The target was a bacterial DUF985 domain-containing protein, or possibly one domain of it. Its site brought together strands and loops near the start of the chain with loops and short helices near the end.

Target sequence: MSLNAAQIIKSLELTAHPEGGYFRETYRSLGDIHKDSVEPGMTGSRSYSTAIYFLLDRNRPSKFHRIKSDEIWHFHLGSAIDIVEIDESGQAIVTTLGAGIDQGQTLQHVVAKNRWFGARLHPSGREDFGLVSCTVAPGFDFADFAMATKEDLGTANGLNDHQDLIP

The starting design, a helical minibinder of 86 residues: SEEEEELRERLVERLEEIIELAKAVLERYEREQENEEDEKEKDKLEVGKIQIMMGILSLERVKENPENMEAMIEAMEAVLEELEKR

Here is the predicted structure of the unmutated complex.
């Protein structure tokens, strides 16, 4: 039997994520990076690392946001996921995360710190969900989190193709 | 130490106060969004609601770490101050 979004949400105990999709934190390192050793721009200490399960459905994409740590996406199940980033030159770049490794998809992708990014299910997928894990190091902290405004994204080349990800 | 415990207790009190303020602002945003007819303004209200909800989730988690708690409280205060200008 194939799994669907509702079964996965129940089995993995996922809850709605405010930015879109469903998640649960599965790991938070007990060790901390001291506040004097964190990256410039961070305030306070950070866990060494955090991880979540993250599930996207077809109706609720993850809208453009950023954090101050690198975030690694690890594909698990379901339809492929497009990760859309605004790079340093101001261009929208698409990476397709999925099982089709012989078709230009990748199983793992790093979103570099301080990049605006969002994500949606790839249009050609047949499943109503895509399931990944996301790892963040230094660990996730709300003090680092921001949703993009249209002004933050304003002049990015190719953004018109990603209007569904604009908050 | 007693000084560290007293600081933690004060920060927990601040954290609870800011969570309650955040919930009040969230409720106001929900009411305004229900009454708003302009789709662009509805979208702005939704972004604000997301920011508030992320803050509440994070504040609930960090009660055991005073260094992060103060940074989180300050971040949330700044978010709420901007959102209250609406």

All structures and outcomes here were computed, and none was measured in an experiment. Changed residues always belong to the binder, and the partners they touch to the target.

The first variant had tyrosine in place of Asp43, serine in place of Gln51 and leucine in place of Val79. Gln51 had rested on the target's Phe142, while Asp43 grazed Pro167 and Val79 grazed Phe142. Computed binding went down. No reliable pose emerged, so no single change could be blamed.

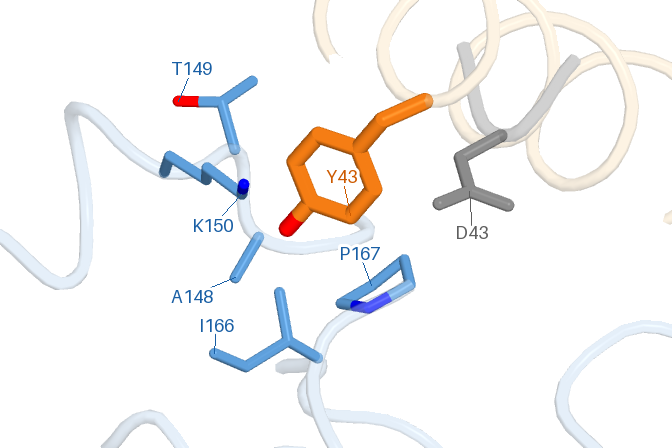
Tyrosine in place of Asp43 near target Thr149, Lys150 and Pro167, with the old side chain gray, the new one orange and target residues blue. Only one of the repeated predictions is pictured each time, with dashes for its possible hydrogen bonds; the text counts only contacts that most of the models share.

Next came leucine in place of Asn65, glutamine in place of Asn68 and phenylalanine in place of Ala71. Asn68 had hydrogen-bonded to the target's Ser45; Asn65 brushed Asp32, and Ala71 brushed Thr43. The set was predicted to be deleterious. Its placement was uncertain, though a longer amide may have suited Ser45 less well.

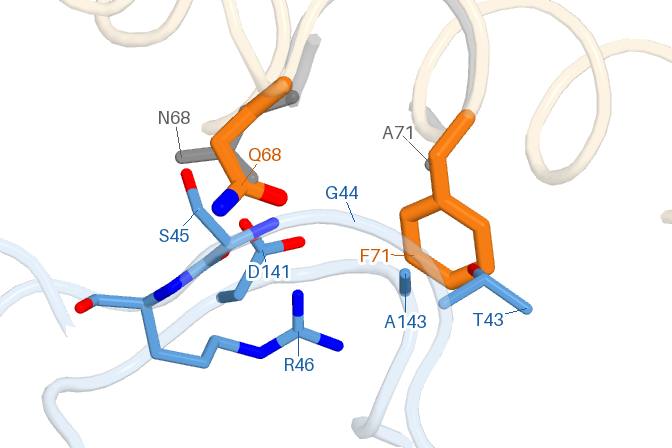
Glutamine in place of Asn68 and phenylalanine in place of Ala71, overlaid on the earlier pose near target Thr43 and Ser45.

Valine in place of Leu57 accompanied leucine in place of both Glu67 and Met72. Leu57 had lain against Pro18 and Phe23, and Met72 against Asp141 and Phe142; Glu67 hardly reached Lys35 and Ser45. Predicted affinity fell. Shorter side chains might have loosened the packing, but there was no dependable pose to check.

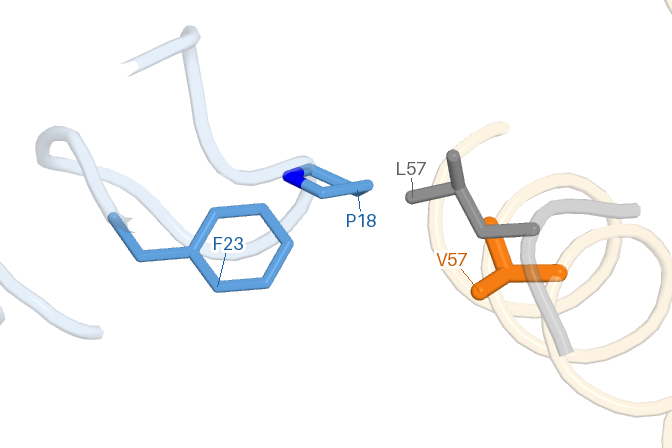
Valine in place of Leu57, overlaid on the earlier pose beside target Pro18 and Phe23.

Another variant put proline in place of both Gln51 and Arg61, with glutamate in place of Ala71. Gln51 had touched Phe142, Arg61 formed a salt bridge with Glu25 close to the like-charged Arg28, and Ala71 skimmed Thr43. By the model, it was less likely to bind. Its pose was unresolved; proline, lacking a backbone NH, may have disrupted the second helix.

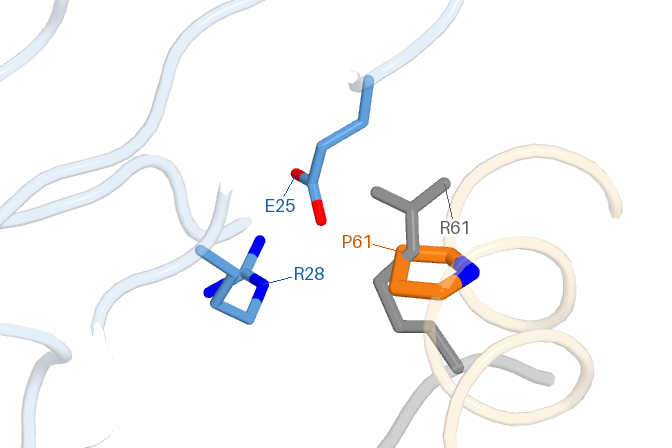
Proline in place of Arg61, with target Glu25 and Arg28.

Tryptophan in place of Val47 was combined with alanine in place of Met54 and methionine in place of Glu67. Val47 had met Pro167, Glu67 was peripheral, and Met54 nestled among His17, Pro18, Phe140, Phe142 and Phe145. Computed binding dropped, leaving the starting design as the running best. No convincing pose was found, but alanine probably left that aromatic pocket underfilled.

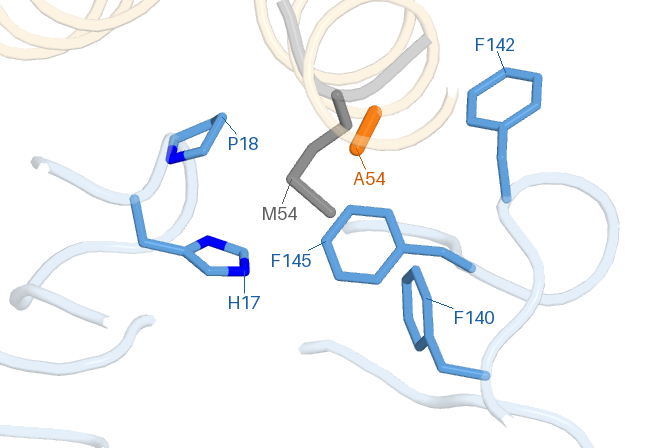
Alanine in place of Met54 among target His17, Pro18, Phe140, Phe142 and Phe145.

The next variant carried lysine in place of Arg8, arginine in place of Glu67 and serine in place of Ala75. Arg8 had no lasting partner, Glu67 grazed Lys35 and Ser45, and Ala75 sat on Phe142 and Ala143. Predicted affinity rose, making this the running best. The pose shifted: Arg67 lay against Leu30 and hydrogen-bonded to its backbone, while Ser75 retained Phe142. The binder's Asp43 reached Thr149 and Val47 reached Met147, although Met54 lost Phe142. The new register may have mattered more than any one side chain.

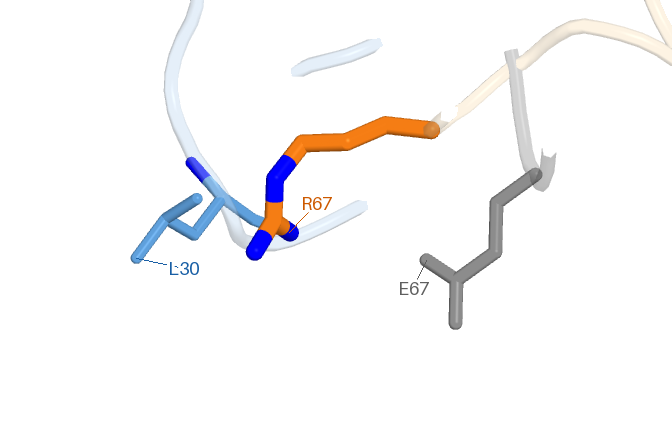
Arginine in place of Glu67 beside target Leu30, with the old binder overlaid on the new pose.

Alanine was then tried in place of Gly55, which lay at the edge of contact with Phe142. The change was predicted to be deleterious. The new methyl group pressed on the ring, and although alanine usually favors helices, it may have crowded this spot.

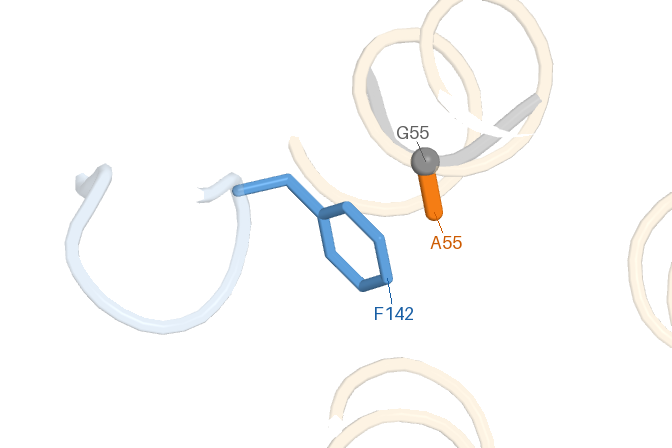
Alanine in place of Gly55 beside target Phe142.

Valine in place of Met76 altered a third-helix contact with Phe142. Computed binding declined. Valine still touched the ring and Met54 regained it, but Ser75 lost it and Asp43 left Thr149. A short, branched side chain perhaps seated the helix less well than flexible methionine.

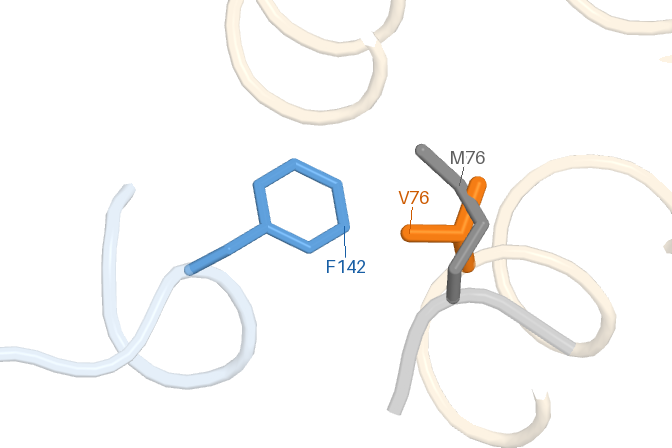
Valine in place of Met76 beside target Phe142.

Methionine in place of Gly55 returned to that faint contact with Phe142. This variant was less likely to bind, by the model. Met55, Gln51 and Met54 all packed against the ring, while Ser58 and Met72 lost it. Together with the alanine result, this suggested that Phe142 needed the space glycine left.

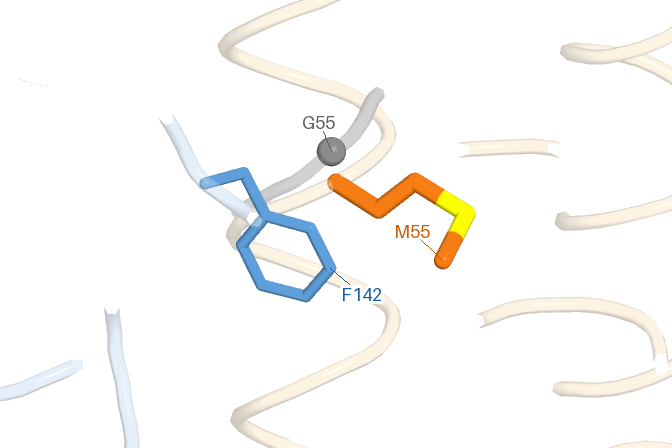
Methionine in place of Gly55 beside target Phe142.

Threonine in place of Ser58 enlarged another neighbor of Phe142. It was predicted to be beneficial and was carried forward. Thr58 kept the contact, its extra methyl plausibly fitting the ring more snugly. Elsewhere, Asp43 gained a hydrogen bond to the backbone of Lys150, and Arg61 let go of Glu25.

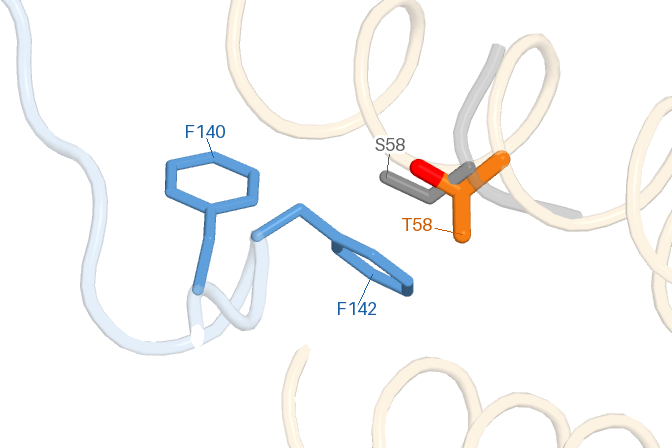
Threonine in place of Ser58, with target Phe140 and Phe142.

Lysine was tested in place of Gln51, which by then hydrogen-bonded to the backbone of Phe142, Ala143 and Phe145. Predicted affinity fell. Lysine held only Ala143, and Asp43 lost its bond to the Lys150 backbone. Glutamine's amide both donates and accepts hydrogen bonds, which probably matched this stretch better than a donor alone.

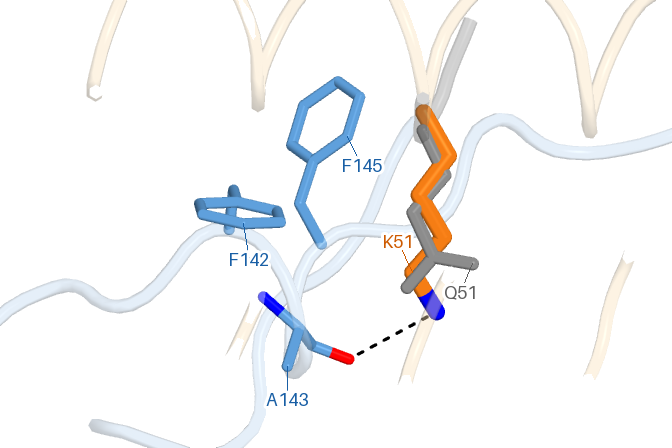
Lysine in place of Gln51, with target Phe142, Ala143 and Phe145.

Lysine in place of Asp43 was paired with glutamate in place of Gln51. Asp43 had touched Thr149 and held Lys150 by a salt bridge and a backbone hydrogen bond; Gln51 had bound the backbone around Ala143. Computed binding went down sharply, and no trustworthy pose remained. Lys43 could have repelled Lys150, and glutamate could not donate to backbone carbonyls, but their effects were not separated.

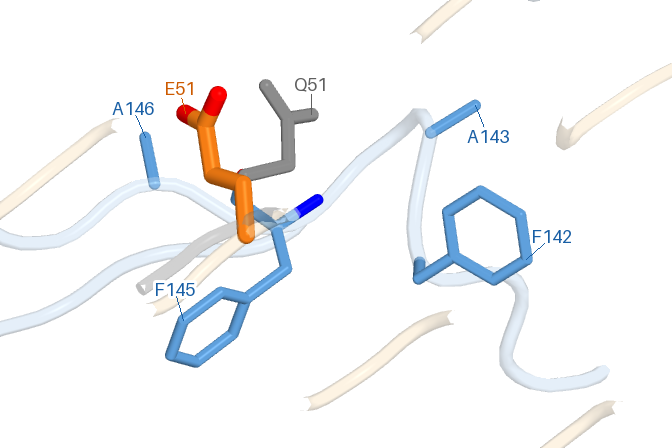
Glutamate in place of Gln51, with target Phe142, Ala143, Phe145 and Ala146.

Asparagine in place of Lys40 came with methionine in place of Arg61. Lys40 had leaned on Glu151, and Arg61 no longer had a steady partner. The pair was predicted to be beneficial and became the running best. Asn40 still touched Glu151 and Met61 held nothing consistently, so the contacts offered no explanation.

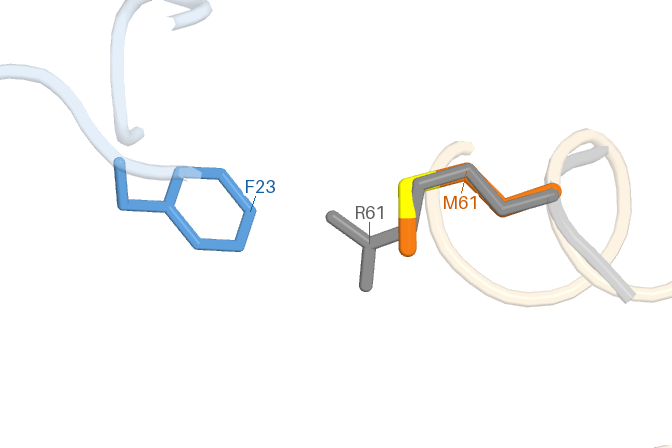
Methionine in place of Arg61, with target Phe23.

Alanine in place of Val47 trimmed a side chain resting on Met147. Computed binding went up, and the change was kept. Ala47 preserved that contact, while the binder's Lys44 formed a salt bridge with Glu151 and Ile50 gained Pro18 and Phe145. The smaller residue probably let the helix settle closer.

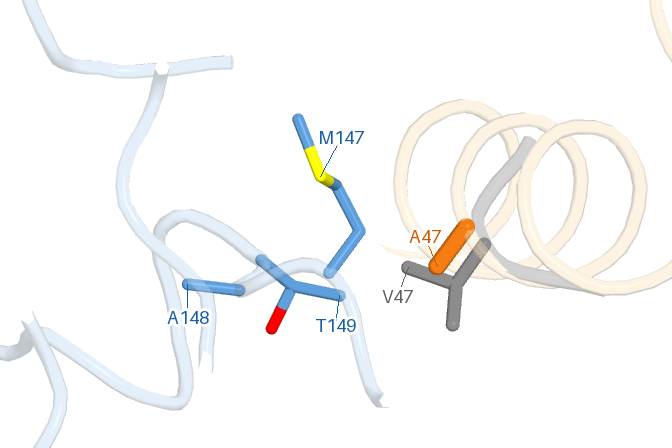
Alanine in place of Val47, with target Met147, Ala148 and Thr149.

One variant combined phenylalanine in place of Met54, methionine in place of Gly55 and alanine in place of Leu57. Met54 had contacted His17, Pro18, Phe140 and Phe145, Gly55 skimmed Phe142, and Leu57 lay on Phe23. The model rated it less likely to bind. Phe54 gained Phe23 and Phe142 but lost Pro18, Met55 pressed on Phe142, and Ala57 merely brushed Thr15 and Ala16. Gln51 lost its bond to Phe142. Crowding was plausible, since Met55 had already been unfavorable alone.

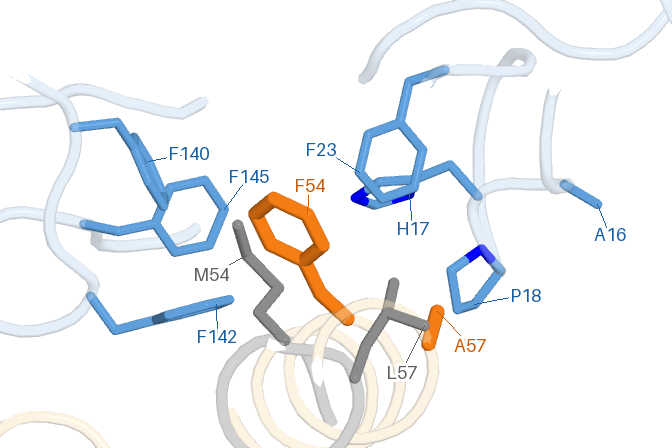
Phenylalanine in place of Met54 and alanine in place of Leu57, among target His17, Pro18, Phe23 and Phe142.

Another had phenylalanine in place of Tyr29, leucine in place of Met54 and isoleucine in place of Leu57. Tyr29 had no steady target contact, Met54 occupied the aromatic pocket, and Leu57 touched Phe23. Predicted affinity rose, giving a new running best. Leu54 added Phe142 to methionine's partners and Ile57 added Pro18, although the Lys44 salt bridge disappeared and Phe29 remained uninvolved. These branched side chains may have filled the hydrophobic surface better, but neither was tested alone.

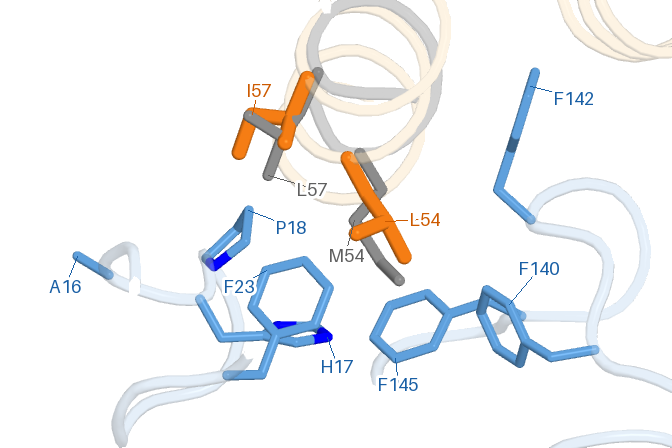
Leucine in place of Met54 and isoleucine in place of Leu57, among target His17, Pro18, Phe23 and Phe142.

Valine in place of Ile50 was tried with histidine in place of Asn68 and valine in place of Ala78. Ile50 had packed against Pro18, Phe145 and Met147; Asn68 grazed Arg28, and Ala78 grazed the target's Thr43. The set was predicted to be neutral and was not kept. Val50 retained the same partners, His68 and Val78 firmed up their contacts, and Asn40 hydrogen-bonded to Glu151. Extra contacts at the rim apparently added little, or were offset.

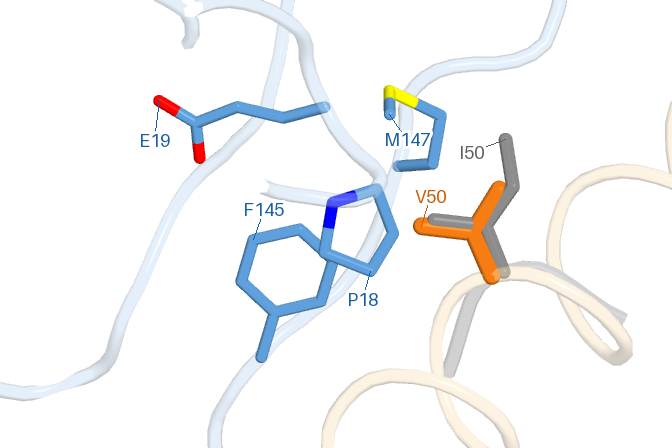
Valine in place of Ile50, with target Pro18, Glu19, Phe145 and Met147.

The overall best was thus the variant that introduced Phe29, Leu54 and Ile57, carrying forward Lys8, Asn40, Ala47, Thr58, Met61, Arg67 and Ser75. Its interface was confidently modelled, and its predicted binding far exceeded that of the starting design.

Final sequence: SEEEEELKERLVERLEEIIELAKAVLERFEREQENEEDENEKDKLEAGKIQIMLGIITLEMVKENPRNMEAMIESMEAVLEELEKR

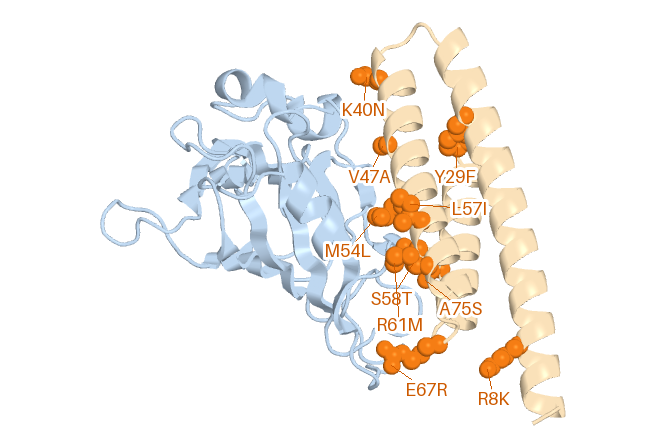
The final complex, with the target pale blue, the binder pale orange and side chains that differ from the start as orange spheres.

The predictions favored a hydrophobic face covering the target's Pro18, Phe23, Phe140, Phe142 and Phe145. It came from medium-sized aliphatic residues at binder positions 50, 54 and 57, with alanine at 47 against Met147. Phe142 was enclosed by Thr58, Met72, Ser75, Met76 and Val79, with Gly55 leaving it room. Polar anchors completed the fit: Gln51 on the target backbone, Asp43 at Lys150, Ser75 at Asp141 and Arg67 at Leu30. The predictions disfavored larger residues at 55, valine at 76 and lysine at 51. Less certainly, because they came with other changes, they also argued against a positive charge at 43, glutamate at 51, alanine or phenylalanine at 54, smaller residues at 57, and prolines in the second helix.